# Side-chain replacements in a minibinder against a DUF1573 protein

The starting design was a 66-residue minibinder that sat with its first and third helices and a loop against a largely loop-built surface of its target, a DUF1573 domain-containing protein from Hymenobacteraceae. All structures and binding changes were computed, not measured, and reflected a model's assessment of each variant's interface.

Target sequence: MKKFIGAALFLFGAGSTMAQSTPPPSAAVPSRSDSSTVSTPVVPAGPSIVFEEQKFDFGDIRQGEVVQHTFRFTNNGSQPLVISNVRTTCGCTATDYPKKPVMPGETASITARFNSAGKRGQQNKVITIDSNALQGSTQVLIITKVTAAN

Starting binder sequence: PPPPLSAEEQRELYREFRPILREARRRRPESEELRRMPFFERDFSKEDFRMFMEYLERKRYERWLQ

Predicted structure:
């Protein structure tokens, strides 16, 4: 018998936080130990990417303008987050992203630049972020309407 | 088992790991151009990540024993 089951399932990512919002002591909320009402935030047991916003609307822009927006994100997981690629659906959108790991709790950003030359009307550009995050690939969206001079 | 490394500890350890990673990359078959790129300008490979996670695990135990 050589199996060590002493790996007690520390699926710790499952329930590490005990009543975070500092117990509201005065109102006599006695459910500290029962925990059935406590929704403990679970720190993911790996890298996790969370964007502050998942889309940005430049509004109306004139054809030929180059516009730029920065999408901020946080690694709210427990392990380093690595972005391996950022993909766009057209060459009119260029991206810049961190090449080094984003550590747990650390914030970083993706910068997207859109060149509206030769474009007209409604533009919806999907930006796909490939990473080692538990979520897999994540997407953000830039929206704009390109007005041409008539 | 040791407690998880804090975010600050992981950042410190990454700075210490960078020269180790640079040496490991130097030994891999890579174009001469890639060898001259700044370390942080290169994409982090699956092998790089595995090495870093192993480094973090070793350091987690070392710090715990101190």

On the binder's first helix, Ala7 and Gln10 lay against target Pro104, Arg11 against target Met103 and Glu106, and Tyr14 against target Lys100, Pro101 and Met103. In the binder's loop, Asp43 hydrogen-bonded to target Tyr97, while Phe44 covered target Val82 and Pro101. From the third helix, Phe49 met target Val82, and Phe52, Met53 and Leu56 gathered around target Pro80, with Phe52 also reaching Met103. Each variant was built on the best design so far, the incumbent, and compared with it.

(1) F49I replaced the third-helix phenylalanine that rested on target Val82. The variant was predicted to associate far more readily than the starting design and became the incumbent. Ile49 touched both Val82 and Asn132 of the target, and among other adjustments, binder Arg11 gained a salt bridge to target Glu106. A compact, β-branched side chain probably fitted here better than a broad ring.

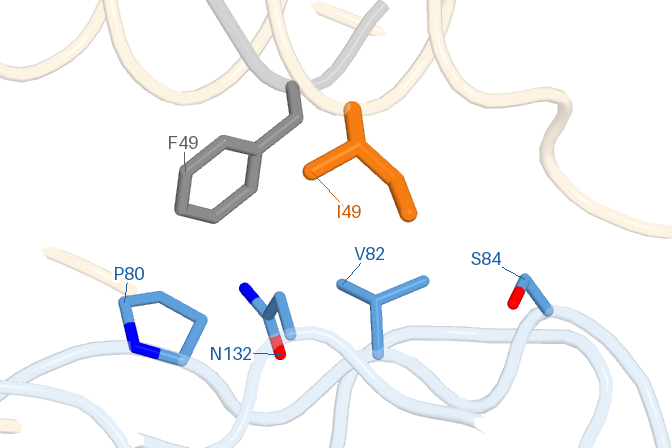
F49I beside target Pro80, Val82, Ser84 and Asn132, with the old side chain gray, the new one orange and target residues blue. Only one of the repeated predictions is pictured each time, with dashes for its possible hydrogen bonds; only those that persist from model to model count as bonds in the text.

(2) R11Q/F44D replaced the arginine that met target Met103 and Glu106 and the loop phenylalanine over target Val82 and Pro101. Against the incumbent, the pair was predicted to make a far poorer binder. No reliable bound arrangement emerged. Losing the salt bridge or putting a charge on a nonpolar patch could each have been responsible.

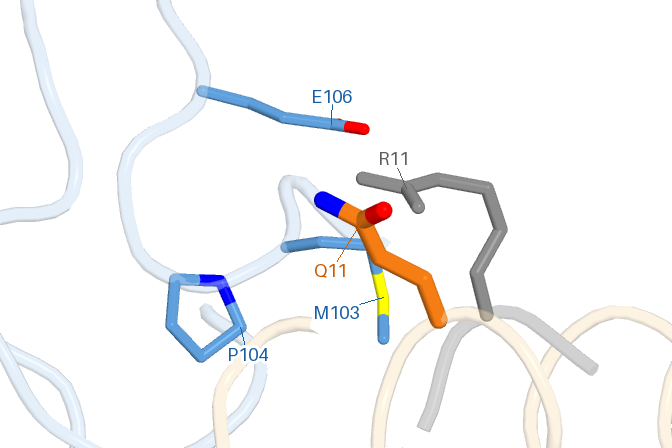
R11Q with target Met103, Pro104 and Glu106.

(3) F44Y/F52W enlarged two binder aromatics: Phe44, on target Val82 and Pro101, and Phe52, on target Pro80 and Pro101. For this binder, predicted association was strongly disfavored relative to the incumbent. The model could not place it with confidence. The added hydroxyl or the larger indole may have crowded the interface, but their effects were not separated.

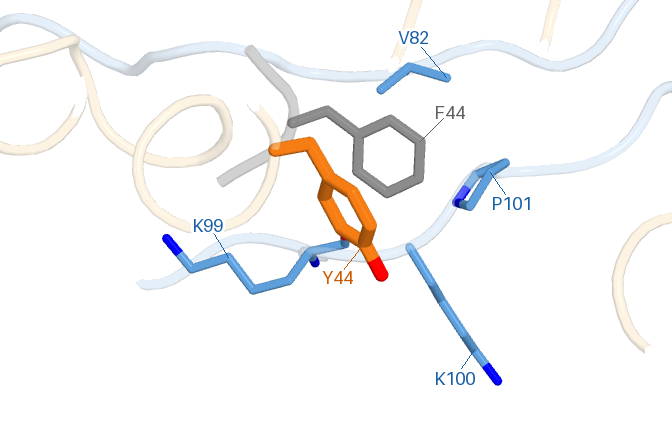
F44Y, overlaid on the earlier pose, with target Val82, Lys99, Lys100 and Pro101.

(4) E41R reversed the charge of a loop residue that grazed target Lys99. The variant was modelled as associating less readily than the incumbent. Arg41 found no lasting partner on the target, and a positive charge near that lysine plausibly turned a weak attraction into repulsion.

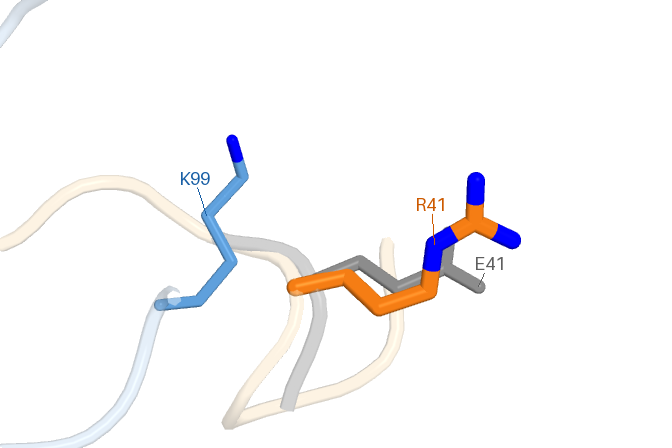
E41R near target Lys99.

(5) Y14Q removed the first-helix ring that lay across target Lys100, Pro101 and Met103. The predicted result was a much poorer binder than the incumbent, with no dependable placement on the target. Glutamine presumably lacked the broad face with which tyrosine covered the proline and its neighbors.

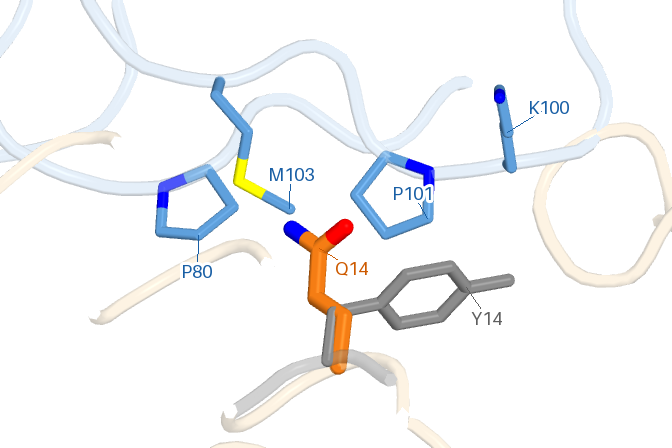
Y14Q, overlaid on the earlier pose, with target Pro80, Lys100, Pro101 and Met103.

(6) F40E put a carboxylate in place of a loop phenylalanine that only brushed target Lys99. Computed association was favored over the incumbent, and the replacement was carried forward with F49I. Glu40 remained just as peripheral, and binder Gln10 left target Pro104. The contacts did not explain the gain, although longer-range attraction to the lysine would agree with the result for E41R.

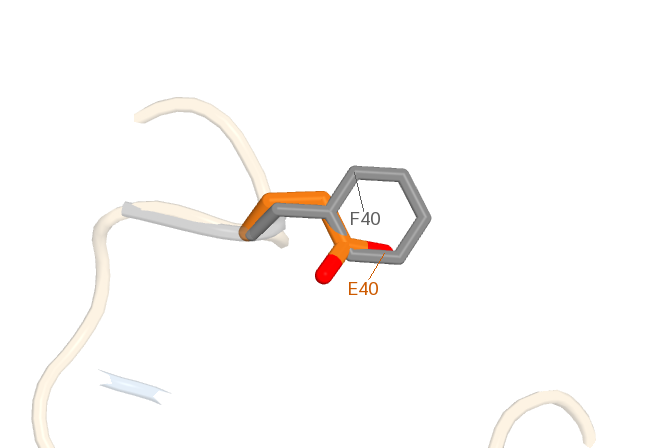
F40E, with no target residue near enough to be drawn.

(7) F44T shortened the loop side chain that spanned target Val82 and Pro101. The variant was expected to associate far less readily than the incumbent. Thr44 reached only the valine, and binder Asp43 no longer lay against target Tyr97. Threonine seemed too small and polar to cover the patch.

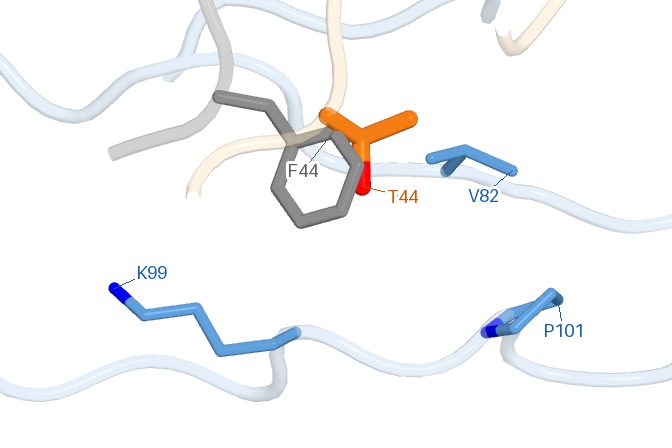
F44T with target Val82, Lys99 and Pro101.

(8) Q10N/R11W altered neighbors on the first helix. Gln10 had hydrogen-bonded to the backbone of target Ser78 and touched Pro80, while Arg11 had paired with target Glu106. Against the incumbent, the prediction was a poorer binder. Asn10 kept those contacts and added target Gln79, and Trp11 spread over target Met103, Pro104 and Glu106. However, the salt bridge was gone, the binder shifted, and its Tyr14 left target Lys100 and Pro101. The new contacts apparently did not repay these losses.

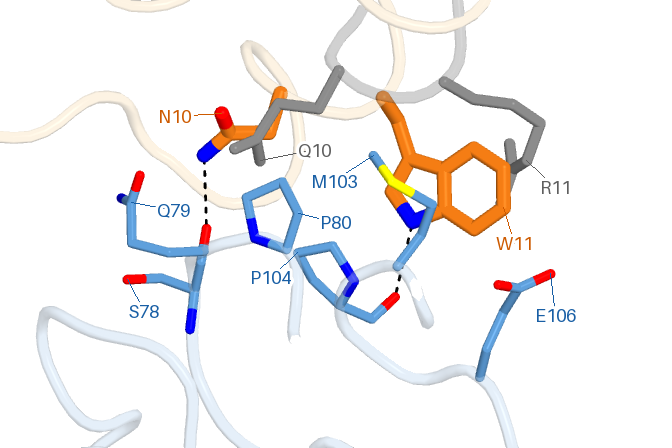
Q10N/R11W with target Ser78, Gln79, Pro80, Met103, Pro104 and Glu106.

(9) Y14E introduced an acid where the binder's tyrosine met target Lys100, Pro101 and Met103. Modelled association was heavily disfavored relative to the incumbent, and the complex was too uncertain to interpret. Despite the nearby lysine, this site appeared to need nonpolar coverage more than an opposite charge.

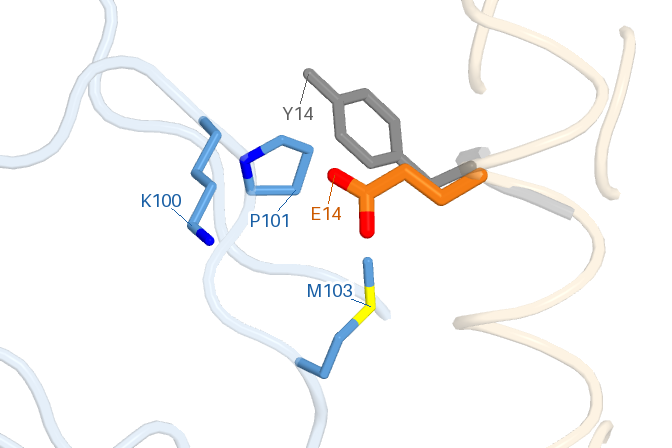
Y14E, overlaid on the earlier pose, with target Lys100, Pro101 and Met103.

(10) R42Q/I49L changed a loop arginine at the fringe of target Lys99 and the isoleucine on target Val82 and Asn132. The variant was predicted to associate less readily than the incumbent. Gln42 stayed marginal, Leu49 missed Asn132, and the salt bridge from binder Arg11 to target Glu106 disappeared. Leucine's different branching may have altered the seating, though a contribution from R42Q could not be excluded.

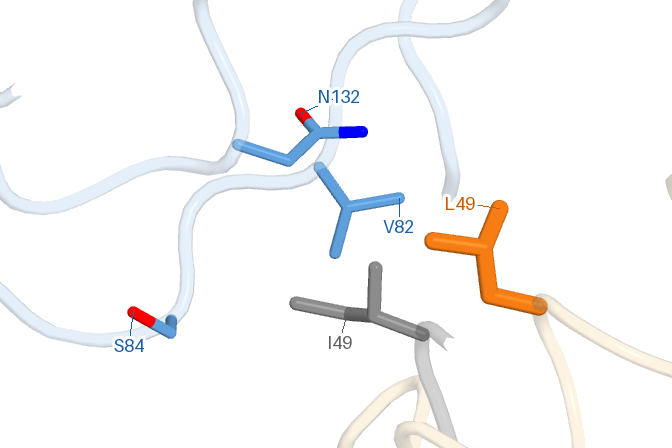
I49L with target Val82, Ser84 and Asn132.

(11) I49M offered a flexible, unbranched chain where isoleucine touched target Val82 and Asn132. This was predicted to leave a far poorer binder than the incumbent. Met49 retained only the valine, and binder Arg11 again lost its salt bridge. Phenylalanine, leucine and methionine had all missed target Asn132, suggesting that shape mattered here beyond hydrophobicity.

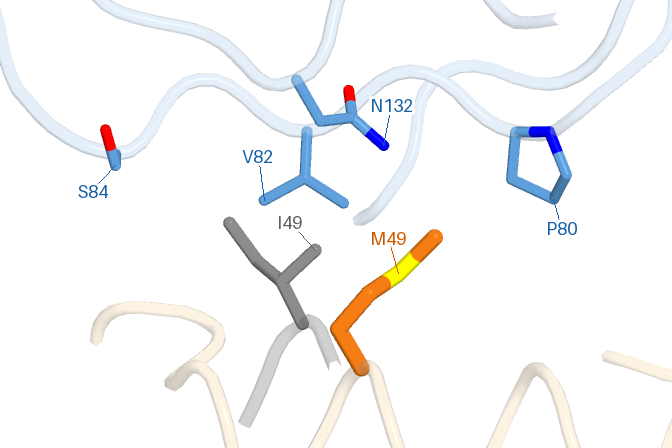
I49M with target Pro80, Val82, Ser84 and Asn132.

(12) F44M exchanged the loop's ring over target Val82 and Pro101 for a thioether chain. For this binder, computed association was disfavored relative to the incumbent. Met44 preserved both contacts, which may explain why it cost less than threonine, but it probably covered them less snugly than a rigid, flat ring.

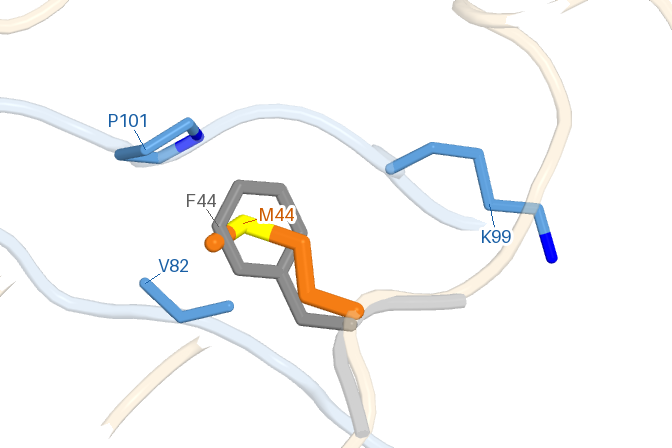
F44M with target Val82, Lys99 and Pro101.

(13) Q10V replaced the first-helix glutamine that bonded to the backbone of target Ser78 and leaned on Pro80. In the model, the variant associated much less readily than the incumbent. Val10 touched target Pro80 and Met103, while binder Ala7 lost target Pro104 and binder Tyr14 lost Met103. The missing hydrogen bond and the disturbed neighbors were both likely costs.

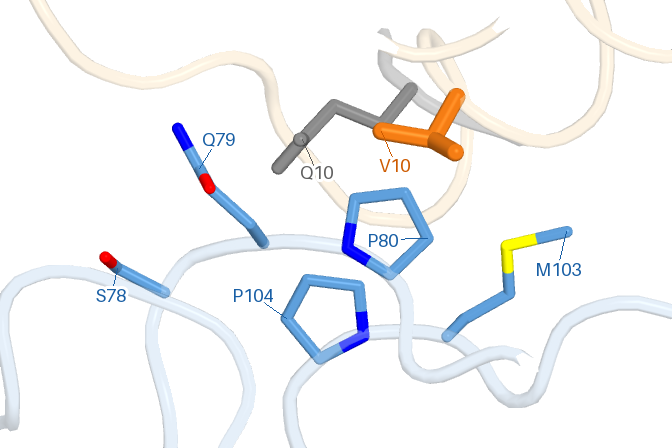
Q10V with target Ser78, Gln79, Pro80, Met103 and Pro104.

(14) D43P/L56V replaced the loop aspartate, which had a hydrogen bond to target Tyr97 and a salt bridge to Lys99, and the third-helix leucine on target Pro80. Against the incumbent, the pair was predicted to give a better binder, and both replacements were kept. Pro43 rested against target Lys99, and Val56 made no consistent contact. Binder Pro4 and Met53 gained contacts with target Ser78 and Pro80, respectively. Proline may have stiffened the loop, or valine may have made room for Met53, but neither could be credited alone.

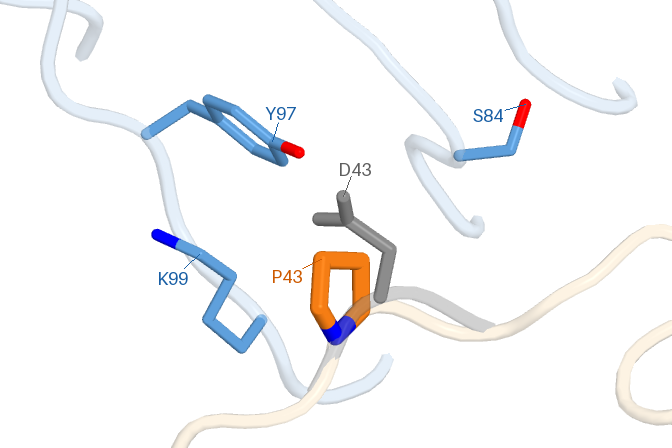
D43P with target Ser84, Tyr97 and Lys99.

(15) Y14I/M53H changed the tyrosine on target Lys100, Pro101 and Met103 and the third-helix methionine on target Gln79 and Pro80. Predicted association was strongly disfavored relative to the incumbent, and the binder had no trustworthy position. Loss of the tyrosine ring would fit the earlier results at position 14, although the more polar histidine might also have contributed.

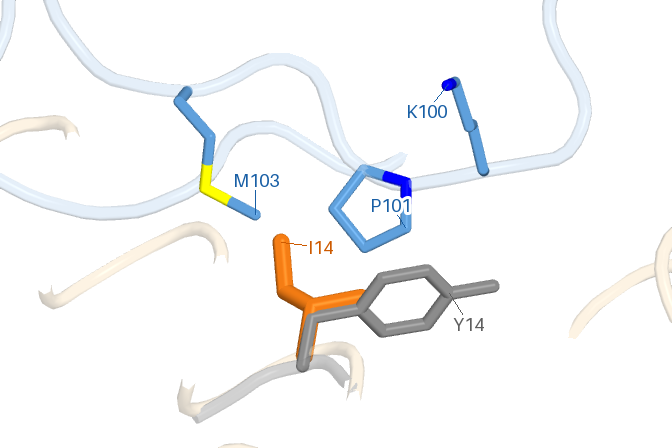
Y14I, overlaid on the earlier pose, with target Lys100, Pro101 and Met103.

(16) F44E placed a charge where the loop phenylalanine covered target Val82 and Pro101. The variant was computed to associate far less readily than the incumbent. Glu44 merely skimmed target Val82 and Lys99, and binder Pro43 came away from that lysine. A carboxylate, costly to remove from water, was probably ill suited to this nonpolar patch.

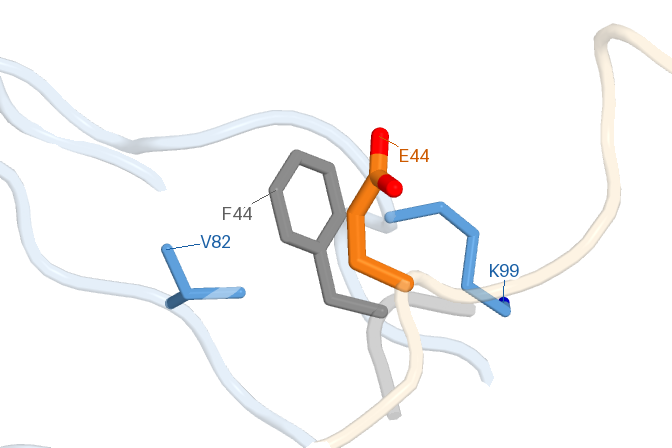
F44E with target Val82 and Lys99, the earlier binder overlaid on the new pose.

(17) L5N made a polar residue of the leucine near the binder's amino terminus, which scarcely reached target Ser78. It was expected to leave a poorer binder than the incumbent. Asn5 made the same glancing contact, so the interface offered no explanation.

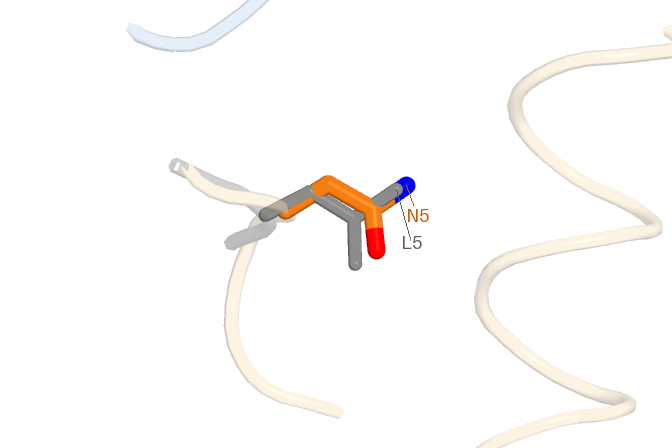
L5N, with no target residue near enough to be drawn.

(18) Q10E converted to an acid the amide that engaged target Pro80 and the backbone of Ser78. For this binder, modelled association was sharply disfavored relative to the incumbent. Glu10 touched target Pro80 and Pro104, but the hydrogen bond was absent. Since glutamate resembles glutamine in size but lacks its donor group, hydrogen-bond donation was probably what mattered.

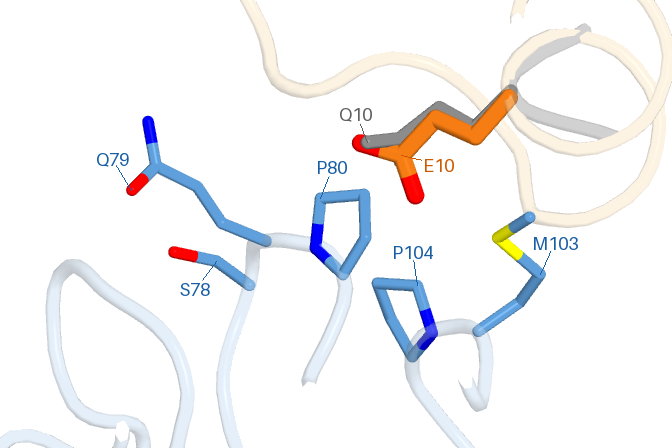
Q10E with target Ser78, Gln79, Pro80, Met103 and Pro104, the earlier binder overlaid on the new pose.

(19) A7W/F44V enlarged the first-helix alanine against target Pro104 and shrank the phenylalanine over target Val82 and Pro101. The variant was predicted to associate far less readily than the incumbent, and its placement was uncertain. Crowding by tryptophan, incomplete coverage by valine, or both could have accounted for this.

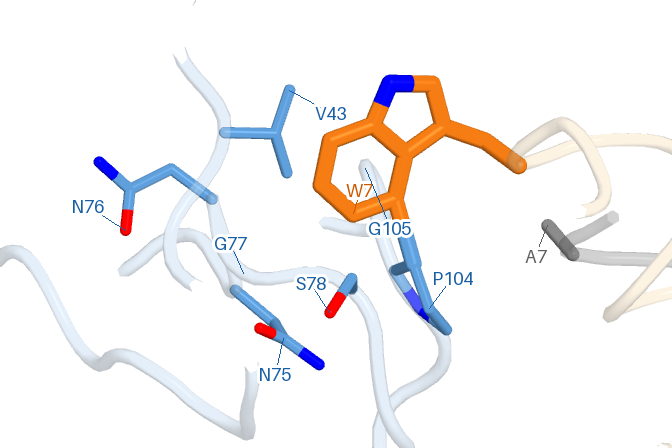
A7W with nearby target residues, including Asn76, Gly77, Ser78, Pro104 and Gly105.

The best design overall was variant 14, which carried F40E/D43P/F49I/L56V and was predicted, with a confidently modelled interface, to bind far better than the start.

Final binder sequence: PPPPLSAEEQRELYREFRPILREARRRRPESEELRRMPFEERPFSKEDIRMFMEYVERKRYERWLQ

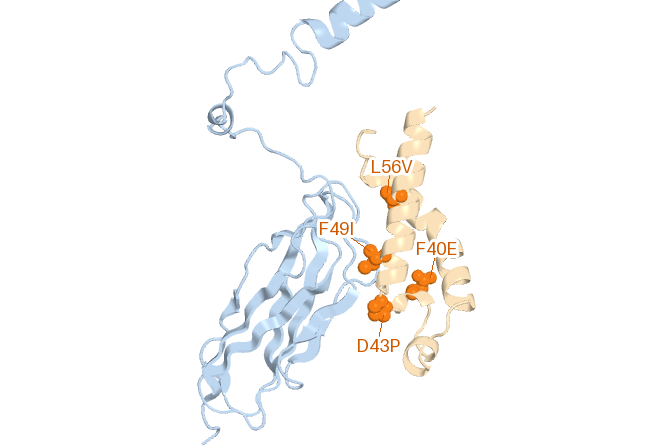
The final complex, with the target pale blue, the binder pale orange and side chains that differ from the start as orange spheres.

The predictions favored a binder that covered the target's nonpolar Pro80, Val82, Pro101 and Met103 with closely fitting side chains: an aromatic tyrosine at binder position 14, phenylalanine at 44 and β-branched isoleucine at 49. They also favored glutamine at 10, apparently as a donor to the backbone of target Ser78. Binder Arg11 paired with target Glu106, and the small Ala7 and nonpolar Phe52 and Met53 completed the binder's contact face, although these four were changed only in pairs. In the binder loop near target Lys99, glutamates at 40 and 41 were preferred, as was Pro43 when accompanied by Val56 on the third helix.

The predictions argued against small or charged residues at 44, loss of the ring at 14, other hydrophobic shapes at 49, a side chain unable to donate a hydrogen bond at 10, arginine at 41 and asparagine at 5. Negative charge was favored at the rim near target Lys99 but disfavored at the central positions 10, 14 and 44.